# Antibody Fv design against a DUF1904 family protein from a Chloroflexota bacterium

Target sequence: MIFVDYLGSADRLAQVREVVKREVAASLRVPAQQVAVRRVVTEDGGDEIELWIELSTDEQLYRLGRQLAQRISAGLRPEGSGPNVWVMYRVVPLSHAFLNGDPRGRGTASLE

Starting Fv, with each chain numbered sequentially: VH: QVQLVQSGAEVKKPGASVKVSCKASGYTSTERTIHWVRQAPGQGLEYMGWIQPLEGYTNYAQKFQGRVTMTRDTSISTVYMEVRRLRSDDTAVYYCATEGFGLDVWGQGTLVTVSS VL: DIVMTQSPSSLSASVGDRVTITCRASQNIFDELHWYQHEPGKAPKLLIYAADKLEGGVTSRFSGSGSGTDFTLTISTLQPEDFATYYCLQDYEQLFTFGGGTKVDIK

Folding the sequences together gives this model.
Amino acid sequence: MIFVDYLGSADRLAQVREVVKREVAASLRVPAQQVAVRRVVTEDGGDEIELWIELSTDEQLYRLGRQLAQRISAGLRPEGSGPNVWVMYRVVPLSHAFLNGDPRGRGTASLE
Amino acid sequence: QVQLVQSGAEVKKPGASVKVSCKASGYTSTERTIHWVRQAPGQGLEYMGWIQPLEGYTNYAQKFQGRVTMTRDTSISTVYMEVRRLRSDDTAVYYCATEGFGLDVWGQGTLVTVSS
Amino acid sequence: DIVMTQSPSSLSASVGDRVTITCRASQNIFDELHWYQHEPGKAPKLLIYAADKLEGGVTSRFSGSGSGTDFTLTISTLQPEDFATYYCLQDYEQLFTFGGGTKVDIK
């Protein structure tokens, strides 16, 4: 599971989720079901779109960061129109993320 | 510093299967997606698909859906590509390559010859 | 699938010539296009990545340009060792697509 935090208006959540799930899944080579987009409510709420996207390595950030941000912005701002889109990254190594006590990625492998 | 070493050449009859291995060495990261590409005699490069070795997710080009299976053994940093129900037009050199910007590190190639 | 249309399919040129090869993508792929040199009996070799960036160890006779749908590989001064087939590759989608290739023959 790859987590994405969306800070922005509730009425854009469905659009943001669709675009972000598609583009993140494509770039990180995972099924779309492995991308969870969650809205984070803040006191000062703005009209901009702010996204925090989990990556697993500094290599992913270096190689993919710019192009993923570009794809997401294009999807959310067709023809350059719409609110500003901020894309930021958090790098969380797979060995530092746990599902029910197991490191992420270990529970999906076939033993055969 | 990454090296990809593939298994040796194979000769097969039509209807058989072939399984080519691709072992990564000389690099500590084993998390990069591995892509497979082939080239038949006199033809261009043909993209086949990829395997993400850490979690085992795969994606195959439409032409190969149902005939190709990619698997991995992370304990030995190795991925496998299997083509079933071989035909004479599956005769080709098969390459594995690491995903970078495009395909940056390539294996040496494995010749698979399908003849009756 | 994204179709990569590469042209010409072959060309003949003399040592010292400026050679230009093009690829056109069926949709916007931004700068996610890469150029390869392929000689028979060897693995393909990455020359240019991200449309215009020279891969380390590759001679500066090679250059790339373009974005969006139209891309160009240029060999400024053709040398005998440049006799090969050249391919473009898109990695914008999950499933990559090669161009049809351009065989460069030395006159």

All structures and binding effects here were model predictions, and experiments might show otherwise.

## Round 1: heavy Phe101→Pro

Heavy Phe101, in CDR-H3, packed against the target's Tyr62 and Arg63. With proline there, predicted binding weakened. Pro101 made no lasting contact, and the Fv shifted, bringing heavy Arg32 near the like-charged target Arg63. Proline probably lacked the reach to cover this helical patch.

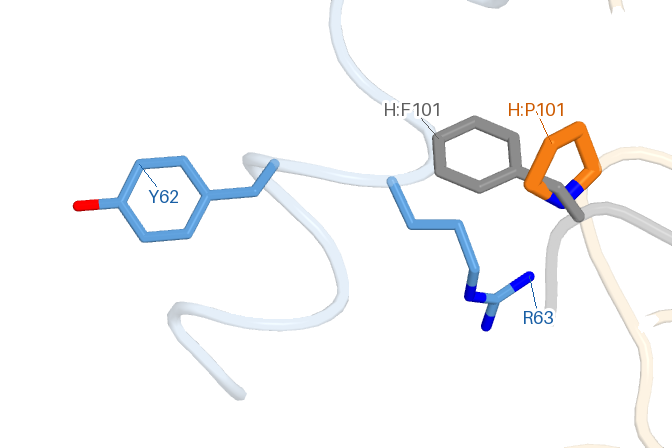
Heavy Phe101→Pro beside target Tyr62 and Arg63, with the old side chain gray, the new one orange and target residues blue. Here and below, any dashes link polar atoms that lie close in one sampled model; the discussion ignores those that don't recur across predictions.

## Round 2: heavy Leu54→Gly / heavy Phe101→Trp / light Phe30→Tyr

Heavy Leu54 lay against target Leu94, heavy Phe101 against Tyr62 and Arg63, and light Phe30 against Gln70. With these changes, the Fv was predicted to grip the target far worse. It had no reliable placement, so new contacts could not be read. Removing one packing side chain while enlarging two others may have spoiled the fit.

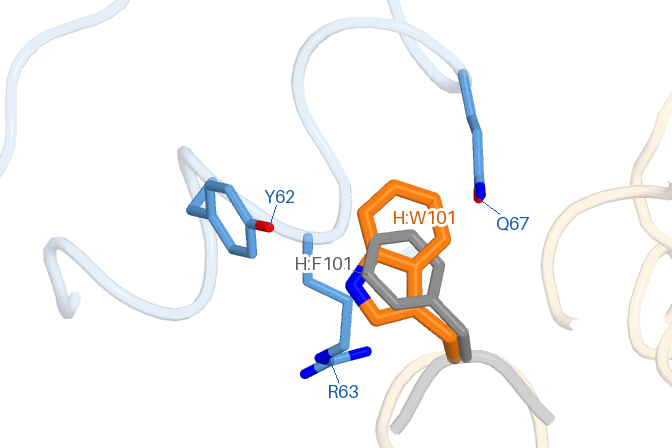
Heavy Phe101→Trp with target Tyr62, Arg63 and Gln67.

## Round 3: heavy Tyr57→Val / heavy Glu99→Trp / heavy Phe101→Tyr

Heavy Tyr57 covered the target's Val30 and Pro31, heavy Glu99 formed salt bridges with Arg29 and Arg63, and heavy Phe101 rested on Tyr62 and Arg63. Put simply, the changes made the modelled Fv stick much less tightly. Its position became uncertain. Trading an acid between arginines for a bulky neutral ring was a plausible cause, though not an isolated one.

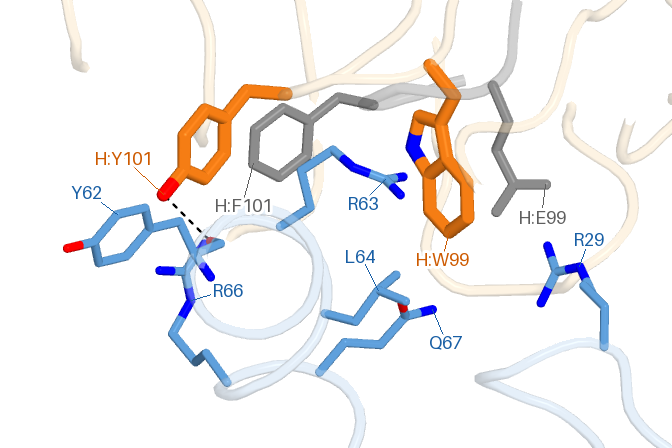
Heavy Glu99→Trp / Phe101→Tyr near target Arg29, Tyr62 and Arg63.

## Round 4: heavy Leu54→Phe / heavy Phe101→Trp / light Phe30→Thr

These were the positions from round 2, facing target Leu94, Tyr62 with Arg63, and Gln70, respectively. Built from the starting design, the variant was by far the weaker binder in prediction. Again no dependable complex emerged. Both rounds shared Trp101, but their other changes could equally have been responsible.

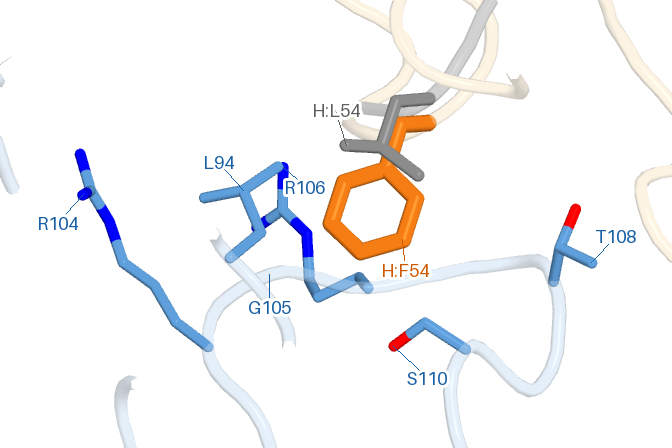
Heavy Leu54→Phe near target Leu94, Arg104 and Arg106.

## Round 5: heavy Thr33→Val / light Asp91→Ser / light Phe96→Leu

Heavy Thr33 grazed the target's Arg29, light Phe96 packed on it, and light Asp91 had no stable contact. Predicted binding went up against the starting design, and all three changes were carried forward.

Val33 now packed on Arg29, Ser91 made a backbone hydrogen bond with it, and Leu96 only brushed it. The Fv shifted: heavy Tyr57 gained packing and a hydrogen bond with target Gln34, while target Arg63 lost its bridge to heavy Glu99 and came near heavy Arg32. A better fit around Arg29 may have outweighed those electrostatic costs.

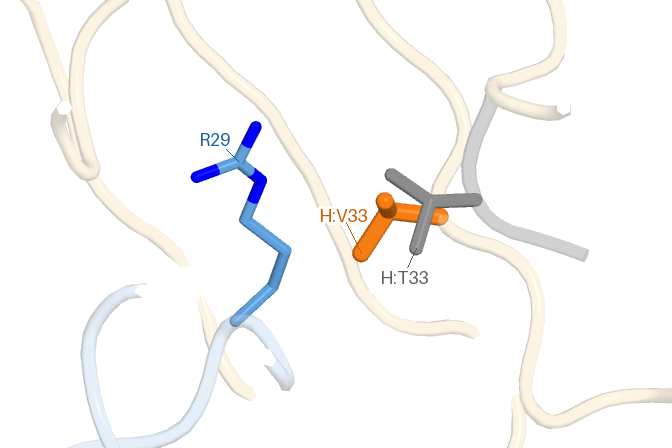
Heavy Thr33→Val beside target Arg29.

## Round 6: heavy Trp50→Gln / heavy Tyr57→Leu / heavy Gly100→Asp

Heavy Trp50 lay on target Arg29, heavy Tyr57 engaged Val30, Pro31 and Gln34, and heavy Gly100 skimmed Arg63. With these changes, computed binding weakened sharply.

Gln50 still met Arg29, but Leu57 lost Pro31 and the Gln34 hydrogen bond. Asp100 bridged to Arg63 while approaching the target's acidic Glu59. Despite some new contacts elsewhere, heavy Phe101 left target Tyr62, and light Asp31 and Glu32 left Arg66 and Gln67. The added bridge apparently could not offset losing two aromatic rings and these neighboring contacts.

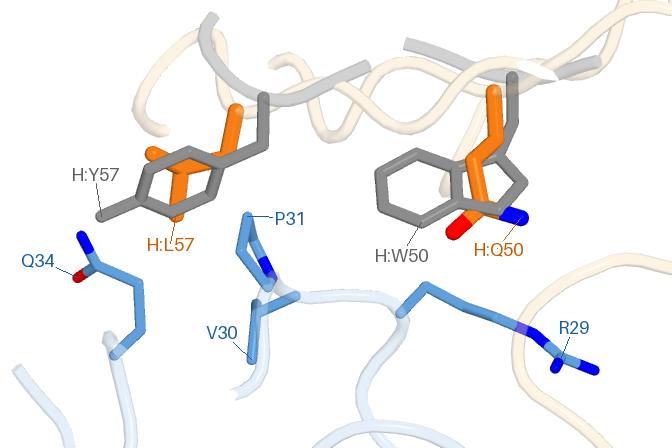
Heavy Tyr57→Leu / Trp50→Gln with target Arg29, Val30, Pro31 and Gln34.

## Round 7: heavy Phe101→Ser / light Glu32→Lys / light Tyr92→Gln

Heavy Phe101 covered target Tyr62 and Arg63. Light Glu32 touched Gln67 and paired with Arg71, which light Tyr92 held through packing and a backbone hydrogen bond. With the three changes, the modelled Fv gripped far worse. No trustworthy pose remained. Lysine would be expected to repel Arg71, and the lost rings may have compounded that.

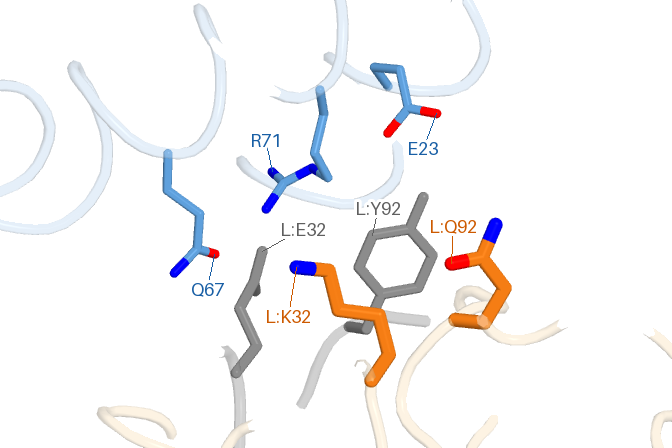
Light Tyr92→Gln / Glu32→Lys with target Glu23, Gln67 and Arg71.

## Round 8: heavy Ser29→Phe / light Tyr92→Asp / light Gln94→Glu

Heavy Ser29 grazed target Thr57, and light Tyr92 held Arg71. Light Gln94 packed on Ala26 and hydrogen-bonded to the backbone of Ala25 and Val30. Together, the changes were predicted to make the Fv stick less tightly.

Phe29 found no partner, Asp92 bridged to Arg71, and Glu94 packed on Ala26 and Arg29 without the backbone bonds. The pose moved, restoring heavy Glu99's bridge to target Arg63 but separating heavy Tyr57 from Gln34. Glutamate lacks glutamine's side-chain hydrogen-bond donor, which may have contributed.

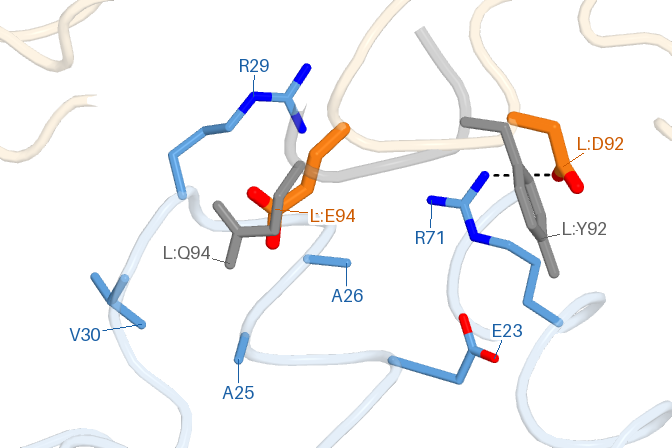
Light Gln94→Glu / Tyr92→Asp near target Ala25, Ala26, Arg29, Val30 and Arg71.

## Round 9: heavy Arg32→Asn / light Ser91→Thr / light Tyr92→Ile

Heavy Arg32 bridged to target Glu59 while sitting near Arg63. Light Ser91 and Tyr92 made backbone hydrogen bonds with Arg29 and Arg71, respectively. The variant was predicted to be neither stronger nor weaker than the best design so far, and was not kept.

Thr91 and Ile92 preserved those bonds, and Ile92 still packed on Arg71. Asn32 only skimmed Glu59 and Arg63, so the lost attraction and relieved repulsion may have cancelled.

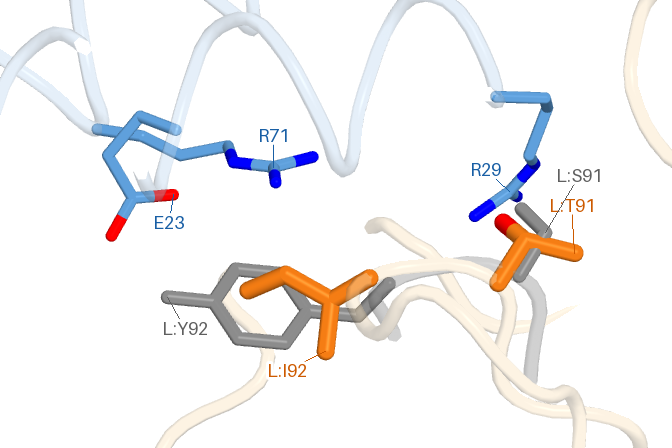
Light Tyr92→Ile / Ser91→Thr with target Glu23, Arg29 and Arg71.

## Round 10: heavy Glu99→Arg / light Ser91→Gln / light Tyr92→Asp

Heavy Glu99 and light Ser91 both held the target's Arg29, and light Tyr92 held Arg71. Computed binding fell far below that of the best design so far. The Fv could not be placed with confidence. Arg99 would set a positive charge against Arg29, and the longer Gln91 might have crowded the same site.

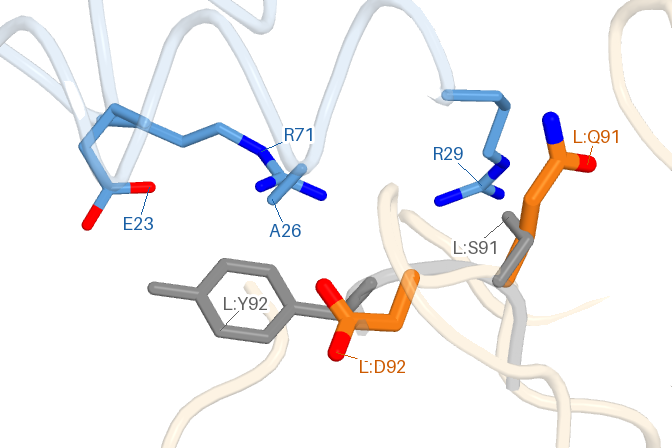
Light Tyr92→Asp / Ser91→Gln, overlaid on the earlier design's pose, near target Arg29 and Arg71.

## Round 11: heavy Thr28→Ser / heavy Glu31→Gly / heavy Gly100→Arg

Heavy Thr28 brushed target Glu112, heavy Glu31 packed on Ser56 and Leu94, and heavy Gly100 grazed Arg63. With these changes, predicted binding weakened. Ser28 and Gly31 made no persistent contacts, whereas Arg100 packed on Arg63 and formed a backbone hydrogen bond with it. Lost CDR-H1 packing or the added positive charge could have outweighed that gain.

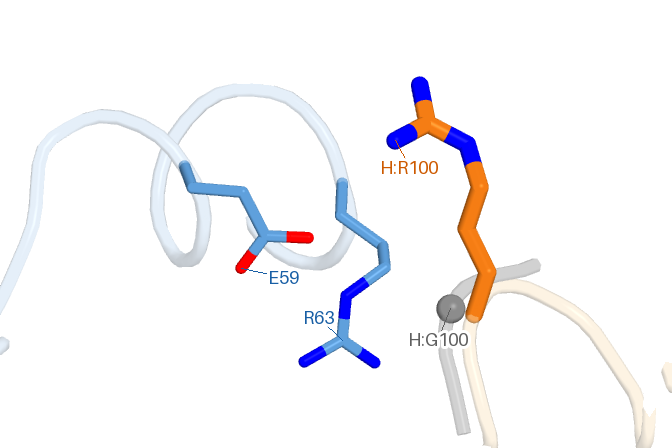
Heavy Gly100→Arg with target Glu59 and Arg63.

## Round 12: heavy Glu55→Trp

Heavy Glu55, in CDR-H2, formed a salt bridge with target Arg104. With tryptophan, the modelled Fv gripped about the same, and the change was not kept. Trp55 packed on target Leu94 instead, apparently exchanging an ion pair for a hydrophobic contact of similar worth.

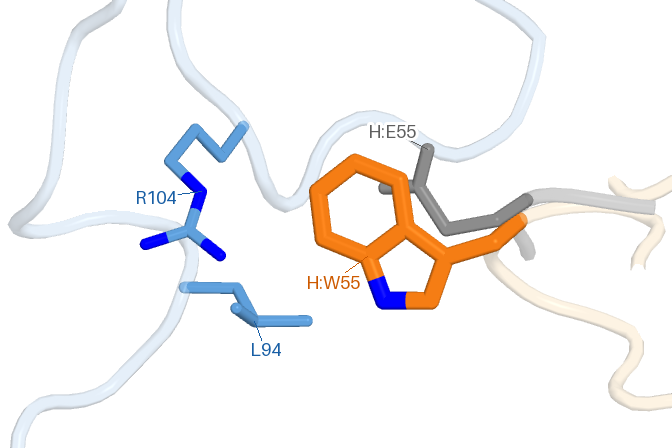
Heavy Glu55→Trp with target Leu94 and Arg104.

## Round 13: heavy Phe101→Trp / light Asp31→Gly / light Tyr92→Asp

Heavy Phe101 packed on target Tyr62 and Arg63, light Asp31 paired with Arg66, and light Tyr92 held Arg71. In prediction, these changes made the Fv stick less tightly.

Trp101 kept Arg63 but not Tyr62, and Gly31 lost its partner. As in round 8, Asp92 replaced packing on Arg71 with a salt bridge, apparently too little to cover the losses. A pose survived, so Trp101 did not always prevent docking.

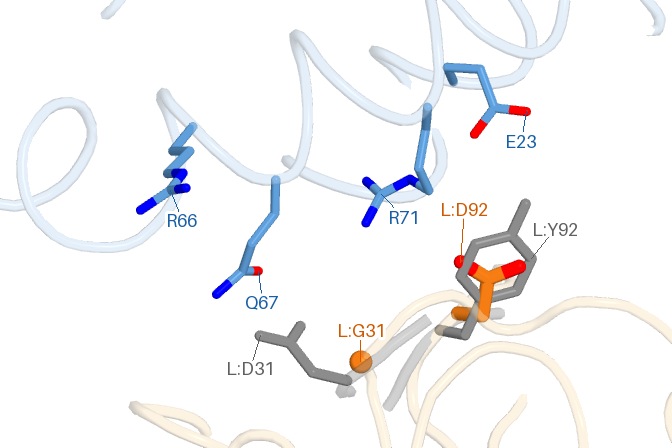
Light Tyr92→Asp / Asp31→Gly near target Arg66, Gln67 and Arg71.

## Round 14: heavy Ser29→Gly / light Asp31→Arg / light Leu96→Asn

Heavy Ser29 and light Leu96 lightly touched target Thr57 and Arg29, respectively, and light Asp31 bridged to Arg66. Built from the best design so far, this variant was the weaker predicted binder.

None of the new residues held a contact. Heavy Glu99 regained target Arg63, but light Ser91 and heavy Tyr57 lost their hydrogen bonds with Arg29 and Gln34. Giving up the Arg66 bridge, as in round 13, was one possible cost.

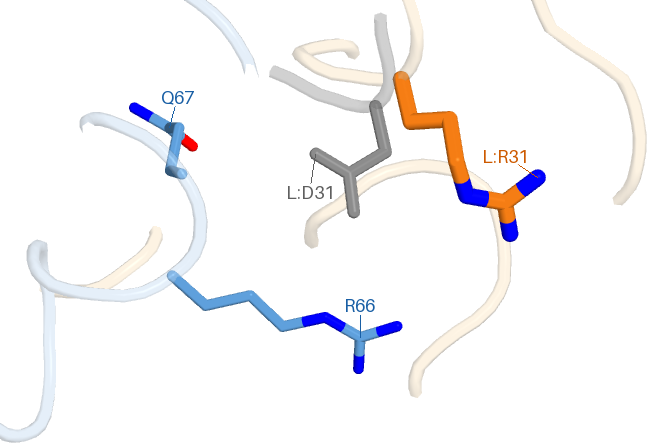
Light Asp31→Arg with target Arg66 and Gln67.

## Round 15: heavy Gln52→Arg

Heavy Gln52, in CDR-H2, had no regular contact with the target. Predicted binding rose above that of the best design so far, and the change was carried forward.

Arg52 hydrogen-bonded to the backbone of target Leu28 and took over packing on Val30 from heavy Tyr57. Leu28 ends a helix, where exposed carbonyls tend to welcome a positive hydrogen-bond donor. Arginine's reach and charge therefore probably explained the gain, which this single change isolated.

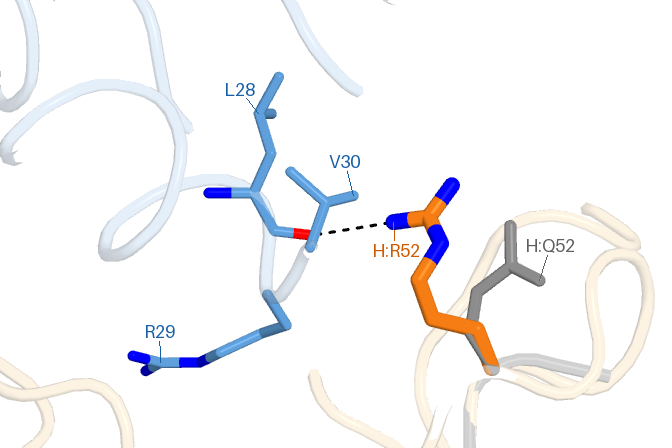
Heavy Gln52→Arg with target Leu28, Arg29 and Val30.

## Round 16: heavy Val33→Pro / heavy Tyr57→Phe / light Glu32→Leu

Heavy Val33 packed on target Arg29, and heavy Tyr57 lay on Pro31 and Gln34, hydrogen-bonding to the latter. Light Glu32 touched Gln67 and bridged to Arg71. With these changes, computed binding improved, and all three were kept.

Pro33 and Phe57 retained the packing, although the Gln34 hydrogen bond disappeared. Leu32 packed on both Gln67 and Arg71, and light Tyr92 gained a hydrogen bond to target Glu23. Nonpolar contact with those long side chains may have been worth more than the salt bridge, but no change could be credited alone.

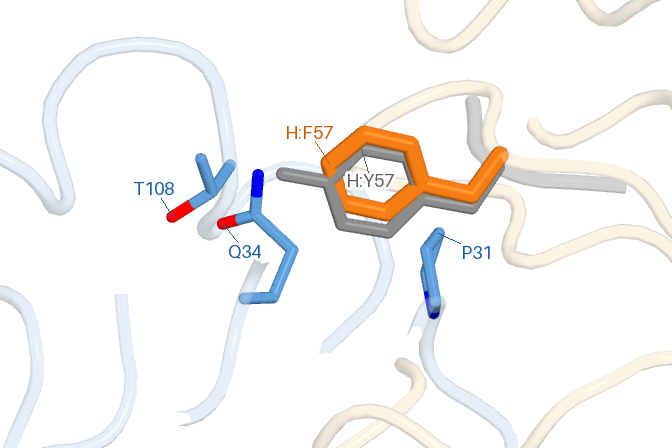
Heavy Tyr57→Phe near target Pro31 and Gln34.

## Round 17: heavy Thr30→Ala / heavy Phe57→Leu / light Leu32→Phe

Heavy Thr30 had no settled contact, heavy Phe57 covered target Pro31 and Gln34, and light Leu32 covered Gln67 and Arg71. With these changes, the Fv was predicted to grip far worse.

Ala30 grazed target Ala109, and Leu57 kept only Pro31. Phe32 retained both partners, but light Tyr92 lost its bond to Glu23. These modest differences did not fully explain the large drop, although every variant lacking a ring at heavy position 57 had fared poorly.

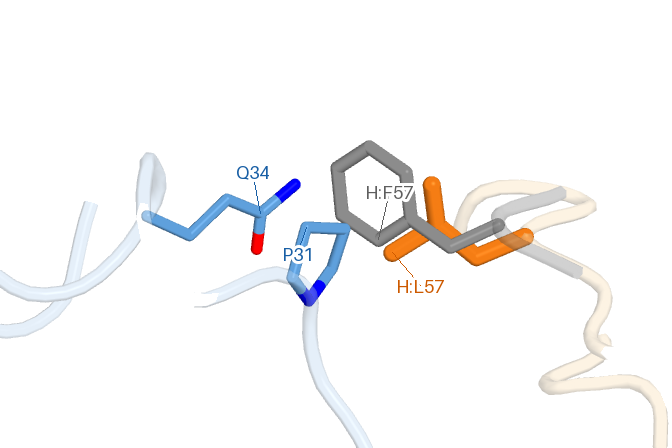
Heavy Phe57→Leu with target Pro31 and Gln34.

## The final design

The round 16 design was the best overall, with a confidently modelled interface and far better predicted binding than the start. It carried heavy Thr33→Pro / Gln52→Arg / Tyr57→Phe and light Glu32→Leu / Asp91→Ser / Phe96→Leu.

Final sequence: VH: QVQLVQSGAEVKKPGASVKVSCKASGYTSTERPIHWVRQAPGQGLEYMGWIRPLEGFTNYAQKFQGRVTMTRDTSISTVYMEVRRLRSDDTAVYYCATEGFGLDVWGQGTLVTVSS VL: DIVMTQSPSSLSASVGDRVTITCRASQNIFDLLHWYQHEPGKAPKLLIYAADKLEGGVTSRFSGSGSGTDFTLTISTLQPEDFATYYCLQSYEQLLTFGGGTKVDIK

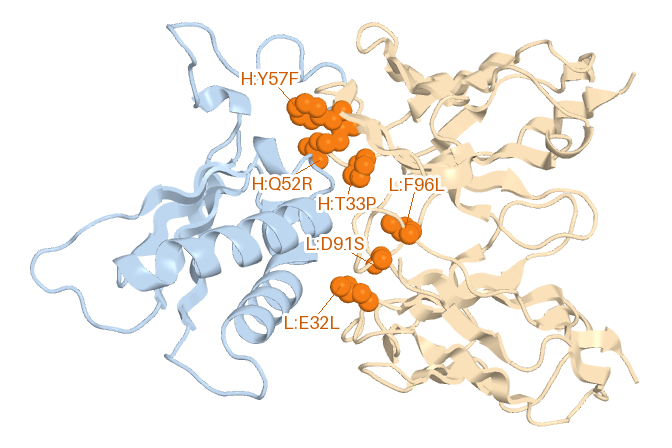
The final complex, with the target pale blue, the Fv pale orange and side chains differing from the start as orange spheres.

## What the predictions favored against this target

The predictions favored enclosing target Arg29 with an acid at heavy 99, packing from heavy Trp50 and a compact nonpolar residue at heavy 33, and backbone hydrogen bonds from light 91 and 93. Serine or threonine suited light 91. Nearby, they favored heavy Arg52 reaching the target's Leu28 backbone, an aromatic ring at heavy 57 over Pro31 and Gln34, and light Gln94 bonding to the Ala25 and Val30 backbone.

Along the target's Tyr62 to Arg71 stretch, they favored phenylalanine at heavy 101, leucine at light 32, and tyrosine or possibly isoleucine at light 92. Heavy 55 accepted either an acid or a large ring.

They disfavored replacing heavy Phe101, Glu99 or Gly100, or light Asp31, and putting positive charges opposite the target's arginines. Variants that added acids at heavy 100 or light 92 also lost ground despite new salt bridges. Most of these warnings came from combined changes; only heavy Phe101→Pro was shown to lower predicted binding by itself.